# A minibinder on the aromatic face of a glutaredoxin-like protein

The surface covered by the binder was a stretch of a glutaredoxin-like protein rich in aromatic side chains. A loop bearing a tyrosine and a phenylalanine ran into a helix carrying a tryptophan. A patch of tyrosine, proline and serine lay toward one end of the site, and another phenylalanine toward the other. The binder was a helical miniprotein of 85 residues.

Target sequence: MSTNRRILTKKTENISNFINNYHSDVINEVEESITNNRVVVVGMAYNPHVSKVNKVLGEQGVQFKYLEYGSYFSMWSQRLSIKMFTGFPTYPQVFVDGTLIGGCDDTIKELNEGTLFNDLKKK

Starting binder: DAVEEFISQFGGRRLEILVELALGMTDEEIRESLRRIFEEVKEEFEKEEGRKFTEEELKEVEEIFKKGVEEFIEEVRKEREFRAQ

Predicted structure:
């Protein structure tokens, strides 16, 4: 593990089981998607940052799978479970080759200044 | 997009708090509360923008809101069932 974020490890067995199973179907879908697709965006409807990152990736010719989990009116517990899984507190959550690279601003910075997208852009 | 920004503003800060209160409310109380919050956020949004929604924008936000209210009520029902287990 390369992070310094503190994560409480001492839990009762029943609470560990609850956490491990909390919307595990959504977590399975996210894991499968980041395994089978080079670029994945996880987001929600009506979020301007999600809309922006999808637009920017499209303009750069990057193919990506978009996973949408509800809106402000729905699926808030599923979105919470995804945050618990990744440790990242906001949407969008963008993955390149199975690695979480961050949200909208992080992705734009990587596109402009990084190398992770170099073989994924058109031309 | 004004519609997307409004929905984000309405949903992102107001709905999270209402979820816990809604568990103890009837469907009609939920609808009334959501309508009141919608009108409050709409007034604030139009003031910040310095203009009112166009007829087209208002139609779109109303459609999203009405559909969203029914989704919210269904999600509250699911949460009550989950907590009763």
């Amino acid at each position: 593990m390369s992070t310094n974020r503190r994560i409480l490890t001492k839990k009762t067995e029943n609470i560990s089981n609850f956490i491990n199973n909390y919307h595990s179907d959504v977590i399975n879908e996210v894991e499968e998607s980041i395994t089978n697709n080079r670029v994945v965006v996880v987001g929600m409807a009506y979020n301007p940052h999600v809309s922006k990152v999808n637009k920017v990736l499209g303009e750069q010719g990057v193919q990506f799978k978009y996973l949408e989990y509800g809106s402000y009116f729905s699926m808030w517990s599923q979105r919470l479970s995804i945050k618990m899984f990744t440790g990242f507190p906001t949407y969008p959550q963008v993955f390149v080759d199975g690695t979480l690279i961050g949200g909208c601003d992080d992705t734009i910075k990587e596109l402009n200044e990084g190398t992770l997208f170099n073989d994924l852009k058109k031309k | 997009d004004a519609v997307e920004e409004f929905i984000s503003q309405f949903g992102g800060r107001r709905l999270e708090i209402l979820v816990e209160l809604a568990l103890g409310m009837t469907d009609e109380e939920i609808r009334e509360s959501l309508r009141r919050i919608f009108e409050e956020v709409k007034e604030e949004f139009e003031k910040e923008e310095g203009r009112k929604f166009t007829e087209e924008e208002l139609k779109e936000v109303e459609e999203i809101f009405k559909k969203g209210v029914e989704e919210f009520i269904e999600e509250v029902r699911k949460e009550r069932e989950f907590r009763a287990q």

Every structure and binding effect described here was computed, and none was measured.

In the starting model, the binder's first helix set E4, I7 and S8 against the target patch around Y46 and P48. Binder residues F10 and L15 met target F73, while V19, F72 and E75 gathered around target W76, and binder F82 reached target F18. Each variant was built on the working design, meaning the best one up to that point, and compared with it.

## Around the target's Y72–F73 loop

L15H was predicted to impair binding. In the binder's second helix, L15 had rested against the rings of target Y72 and F73, whereas histidine kept no consistent contact with the target. A leucine can fill the space beside aromatic rings without needing a hydrogen-bond partner, and the flatter, more polar imidazole was presumably a poor replacement. Leucine was retained.

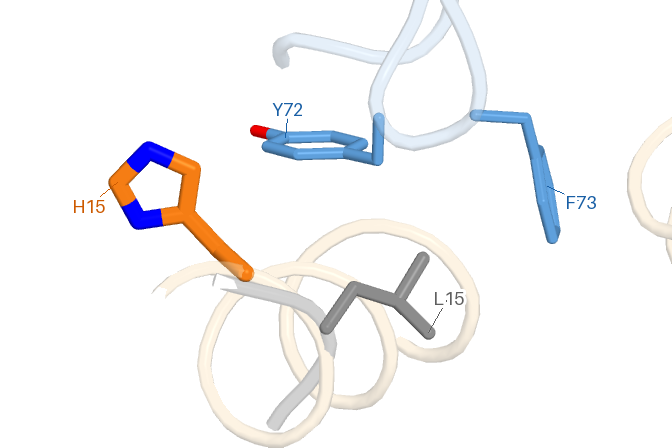
L15H beside target Y72 and F73, with the old side chain in gray, the new one in orange and target residues in blue. These views use one predicted model apiece and draw its polar contacts as dashes; the description keeps to bonds found in a majority of the models.

For G11V/E75M the predicted effect was strongly negative. Binder G11, at the end of helix 1, had only grazed target Y72, while E75 in helix 4 had lain against target S74 and W76. The model could not place this variant with confidence, so there were no new contacts to read. Glycine at a helix end often takes a backbone conformation that valine resists, but the methionine could equally have been responsible. Neither substitution was kept.

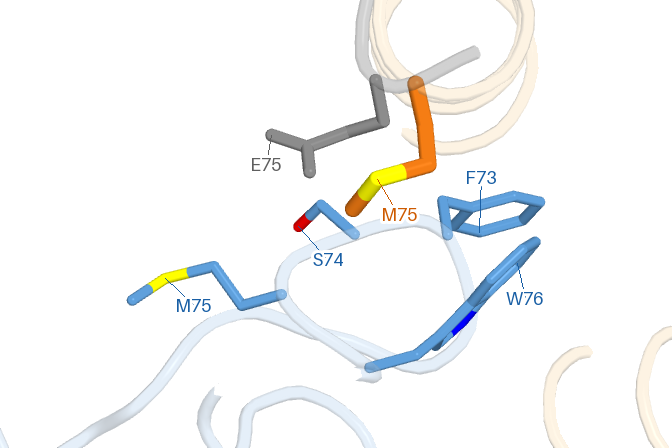
E75M with target F73, S74, M75 and W76.

F10L/E71R was predicted to be harmless, though no real gain. Leucine at binder position 10 met target F73 as phenylalanine had, suggesting that this contact did not need a ring. E71 had skimmed target S71, F73 and S74, and the arginine settled against S74. Elsewhere, binder F65 and F72 came against target F73, and binder E79 formed a hydrogen bond to target S77. These additions brought no net benefit, and the working design stayed as it was.

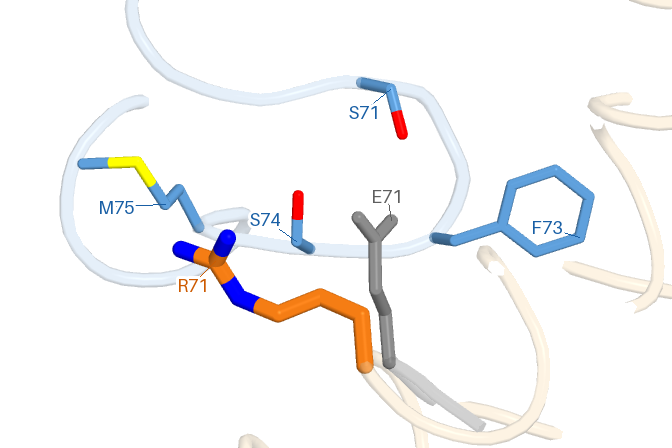
E71R with target S71, F73, S74 and M75.

## Helix 1 and the target's Y46 patch

With E4Q/V19L the binder was less likely to bind, by the model. Binder E4 had lain along target Y46, N47 and P48 and made a hydrogen bond to S51. Glutamine preserved that bond and the Y46 contact but let go of N47 and P48. In helix 2, leucine at 19 only brushed target W76, where valine had sat snugly, although binder E16 now reached that ring. Both substituted sites had loosened, so either could have contributed, and the pair was dropped.

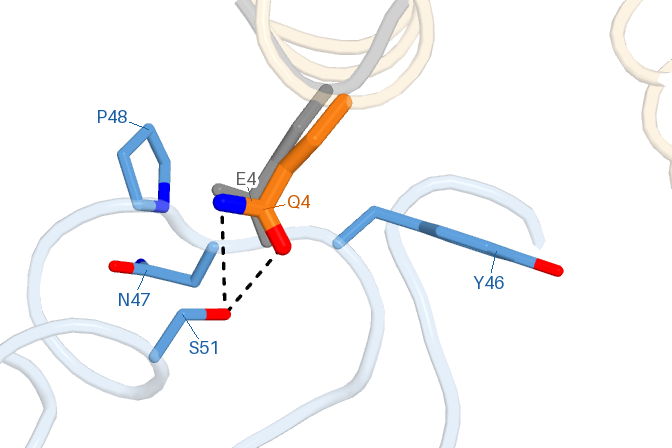
E4Q with target Y46, N47, P48 and S51.

E4Q/S8N/F65S/F72I was predicted to be very harmful and was also discarded. No reliable binding geometry emerged. Besides altering E4, it replaced binder S8, which had touched target P48 and both contacted and hydrogen-bonded to Y72. It also removed two rings from helix 4: F65, at the fringe of target F73, and F72, against target W76. Losing that much hydrophobic bulk might have unsettled the binder's own fold as well as the interface, but the four effects could not be separated.

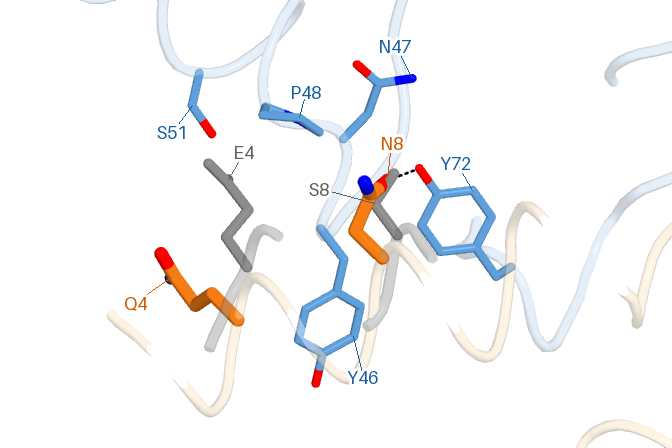
S8N and E4Q with target Y46, N47, P48, S51 and Y72.

## Helix 2 of the binder

R13P was predicted to improve binding, and it entered the working design. Neither arginine nor proline made a lasting contact with the target, so the effect was probably indirect. Position 13 lay at the start of helix 2, where proline is readily accommodated and can restrain the backbone. In the new model, binder F65 and F72 both pressed on target F73, while the hydrogen bond from binder S8 to target Y72 disappeared. A stiffer turn may have seated the helices better around the aromatic loop.

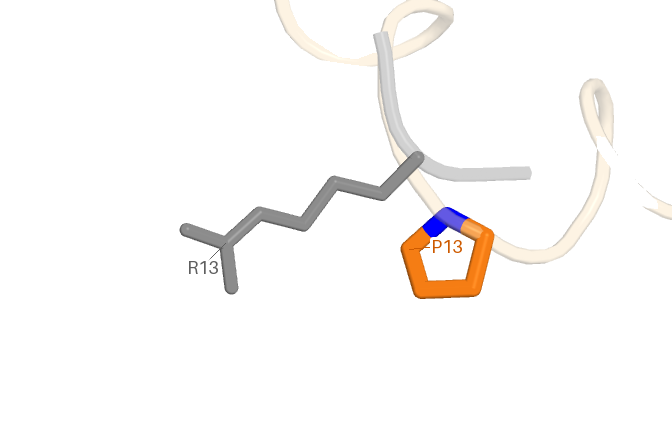
R13P, with no target residue close enough to be drawn.

The predicted effect of V19I/L21R was positive, and both substitutions were carried forward. Isoleucine at 19 lay against target W76 as valine had, keeping the branch at the beta carbon and adding one carbon that could cover more of the indole. Position 21 stayed off the target as either leucine or arginine, and binder L15 lost F73 while holding on to Y72. A better fit at W76 was plausible, but the contacts did not show which substitution supplied the gain.

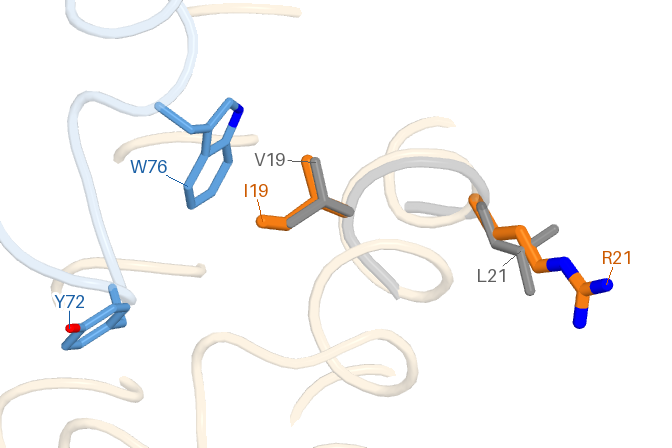
V19I and L21R with target Y72 and W76.

## Helix 4 against target F73 and W76

F72Y, on its own, was predicted to impair binding severely. Binder F72 had lain against target W76, and its backbone had made a hydrogen bond to the backbone of target F73. Tyrosine kept the W76 contact but not that bond, and binder L15 regained F73. The only chemical addition was a hydroxyl, which may have been costly to fit or to strip of water among these hydrophobic side chains. Phenylalanine stayed.

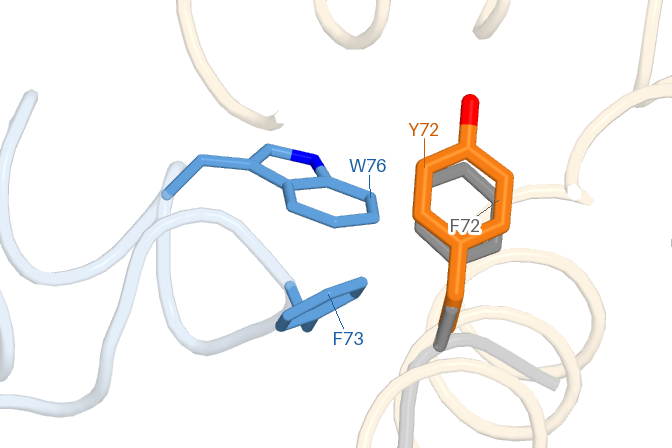
F72Y with target F73 and W76.

F10I/E16K/E75S/F82Y was predicted to be helpful, and all four substitutions joined the working design. Isoleucine at 10 still met target F73, tyrosine at 82 still met target F18, and position 16 had no regular target contact before or after. Serine at 75 kept W76 but gave up the glutamate's contact with target S74 and its hydrogen bond to the backbone of target M75. The contacts therefore did not explain the gain, and no one substitution could be credited. The long acidic side chain at 75 did appear dispensable.

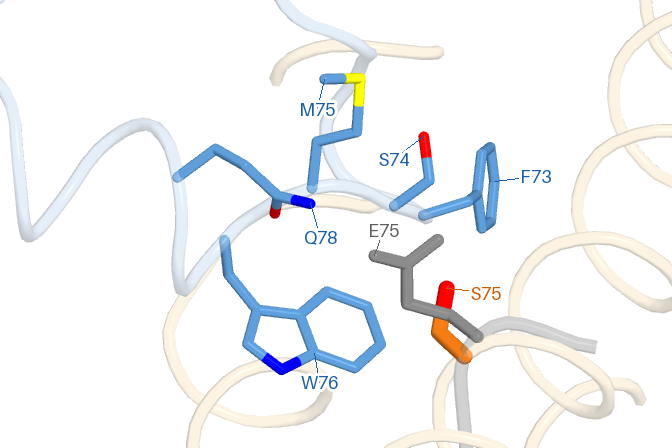
E75S with target F73, S74, M75, W76 and Q78.

E4R/L15I/F72Y/Y82L made the binder much less likely to bind, by the model. Arginine at 4 retained target Y46 and the bond to S51 but lost P48, as did binder S8. Isoleucine at 15 moved from target Y72 to F73, and leucine at 82 traded target F18 for Y22. Tyrosine at 72 contacted F73 and W76 as phenylalanine had, this time adding the backbone bond to F73. F72Y had already been unfavorable alone, so the other shifts could not be judged individually, and none was adopted.

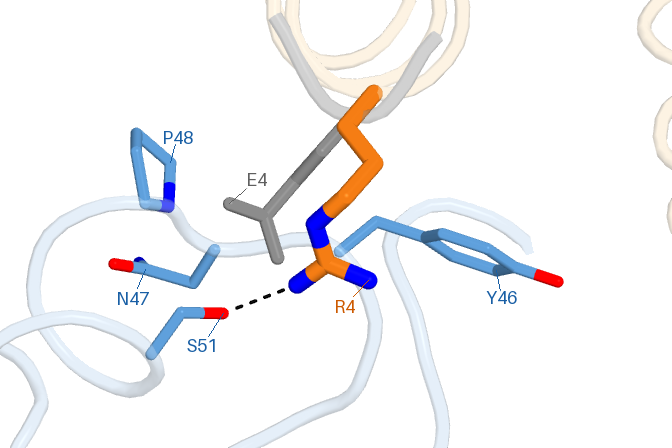
E4R with target Y46, N47, P48 and S51.

For L15V/E71R/F72D/S75L, the predicted effect was sharply negative, and the variant was set aside. The model found no dependable way to seat it. Previously, binder L15 had met target Y72, S75 had met W76, and E71 had been peripheral. The likeliest culprit was F72D, which put a short, charged carboxylate where a phenyl ring had contacted both F73 and W76. That remained an inference, because shrinking position 15 and enlarging position 75 could also have mattered.

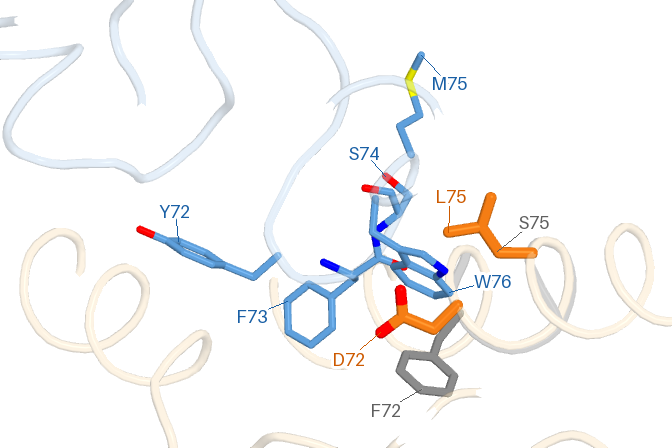
F72D and S75L, with the variant laid onto the earlier design's pose, beside target Y72, F73, S74, M75 and W76.

## From the Y46 patch across to W76

E4R/I7M was predicted to be very harmful. Arginine at 4 kept the glutamate's contacts with target Y46 and P48 and its bond to S51, and added N47. Methionine at 7 met Y46 just as isoleucine had. Nothing in these contacts accounted for the drop. Reversing the charge at 4, or exchanging a compact branched side chain for a flexible one at 7, may have carried a cost. E4 and I7 remained.

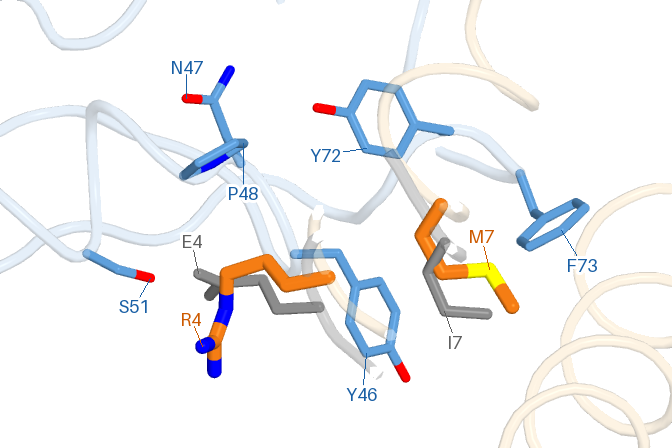
E4R and I7M with target Y46, N47, P48, S51, Y72 and F73.

F72Y, tried alone on the updated working design, was predicted to impair binding, though less heavily than before. Tyrosine held both target F73 and W76 and gained the backbone hydrogen bond to F73. Since the substitution had been unfavorable both when that bond vanished and when it appeared, the bond was a poor explanation. The hydroxyl itself was the more consistent suspect, and F72 was kept.

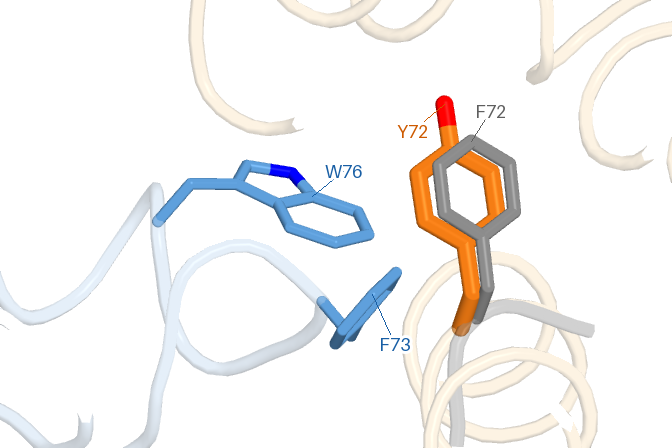
F72Y beside target F73 and W76.

With I7V/F65V/F72Y/E79Q, the predicted effect was strongly negative. Valine at 7 still reached target Y46, and tyrosine at 72 still met F73 and W76. Valine at 65, however, scarcely reached the F73 ring that phenylalanine had covered. Position 79 merely exchanged a glancing contact with target S77 for one with W76. Thinner packing around F73 may have added to the cost of F72Y, and the working design was unchanged.

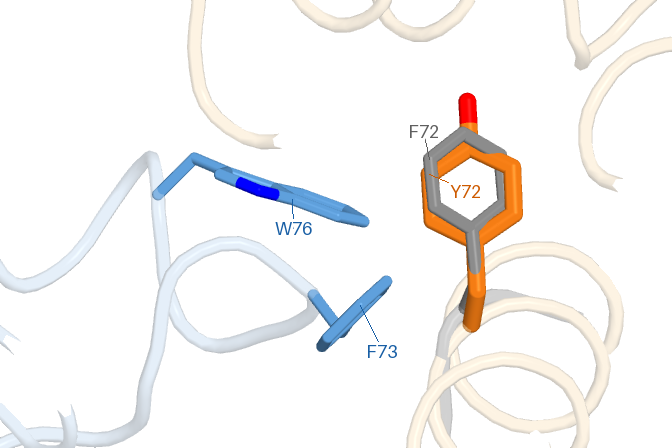
F72Y with the target rings F73 and W76.

E4Y/I10L left the binder less likely to bind, by the model. Tyrosine at 4 lay against target Y46 and P48 but lost the hydrogen bond to S51. Leucine at 10 met target F73 as isoleucine had. Because leucine there had been tolerated in an earlier variant, position 4 was the likelier cause, although that comparison involved a different background. Both substitutions were dropped.

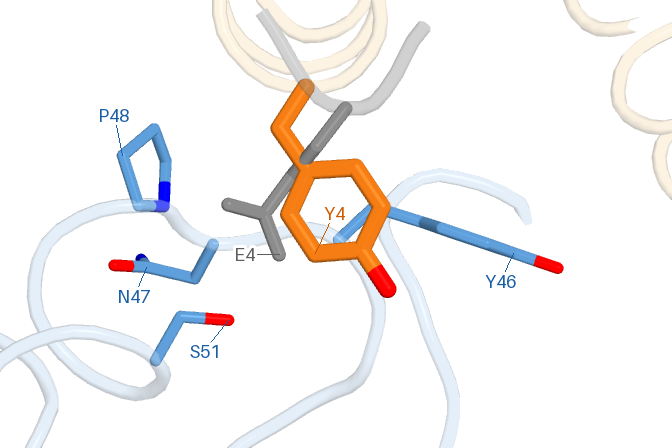
E4Y with target Y46, N47, P48 and S51.

L15F/I19P was predicted to impair binding greatly and was not retained. Phenylalanine at 15 reached target F73 as well as the Y72 that leucine had met, and proline at 19 still touched W76, so the contacts gave no warning. Unlike position 13, position 19 lay well inside helix 2, where proline removes a backbone hydrogen-bond donor and tends to bend the helix. This was a plausible cause, though crowding by the larger ring at 15 could not be excluded.

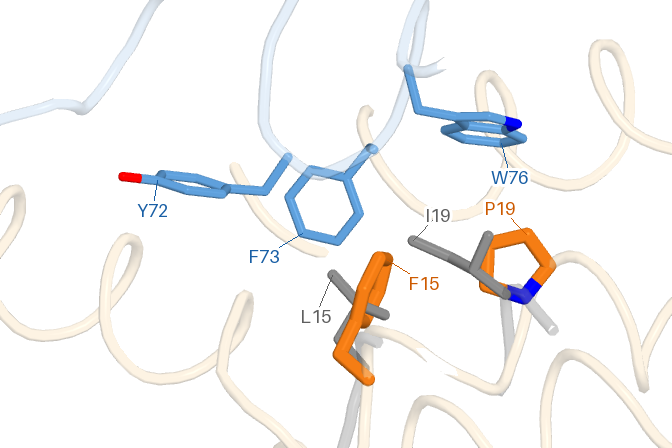
I19P and L15F with target Y72, F73 and W76.

## The interface as a whole

The best design overall carried F10I/R13P/E16K/V19I/L21R/E75S/F82Y. By the model it was far more likely to bind than the starting design, and its interface was predicted with confidence.

Final binder: DAVEEFISQIGGPRLKILIERALGMTDEEIRESLRRIFEEVKEEFEKEEGRKFTEEELKEVEEIFKKGVEEFIESVRKEREYRAQ

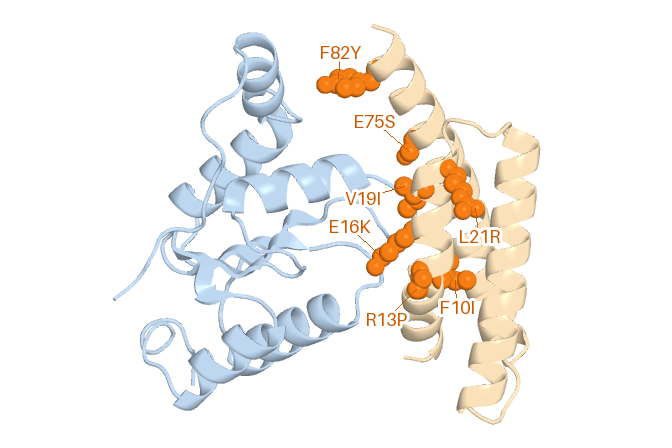
The whole final complex, with the target in pale blue, the binder in pale orange and the side chains that differ from the start as orange spheres.

The predictions favored hydrophobic packing around target Y72, F73 and W76. At the center they preferred phenylalanine at binder position 72, contacting both F73 and W76. Around it sat F65 and an aliphatic residue at 10 against F73, L15 against Y72, and a beta-branched I19 and a small S75 against W76.

At the Y46 patch, the favored arrangement had binder I7 and I64 on the tyrosine, S8 beside target P48 and Y72, and glutamate at 4 hydrogen-bonded to target S51. Every variant replacing E4 fared worse, although each also carried other substitutions. An aromatic residue at binder 82 covered target F18, and away from the contact surface, proline was favored at the start of helix 2.

The predictions argued most directly against tyrosine at binder 72 and histidine at 15. With less certainty, they also discouraged a charge at 72, a small side chain at 65, the loss of G11 and a proline inside helix 2. Extra contacts or hydrogen bonds were not in themselves a reliable sign of better predicted binding.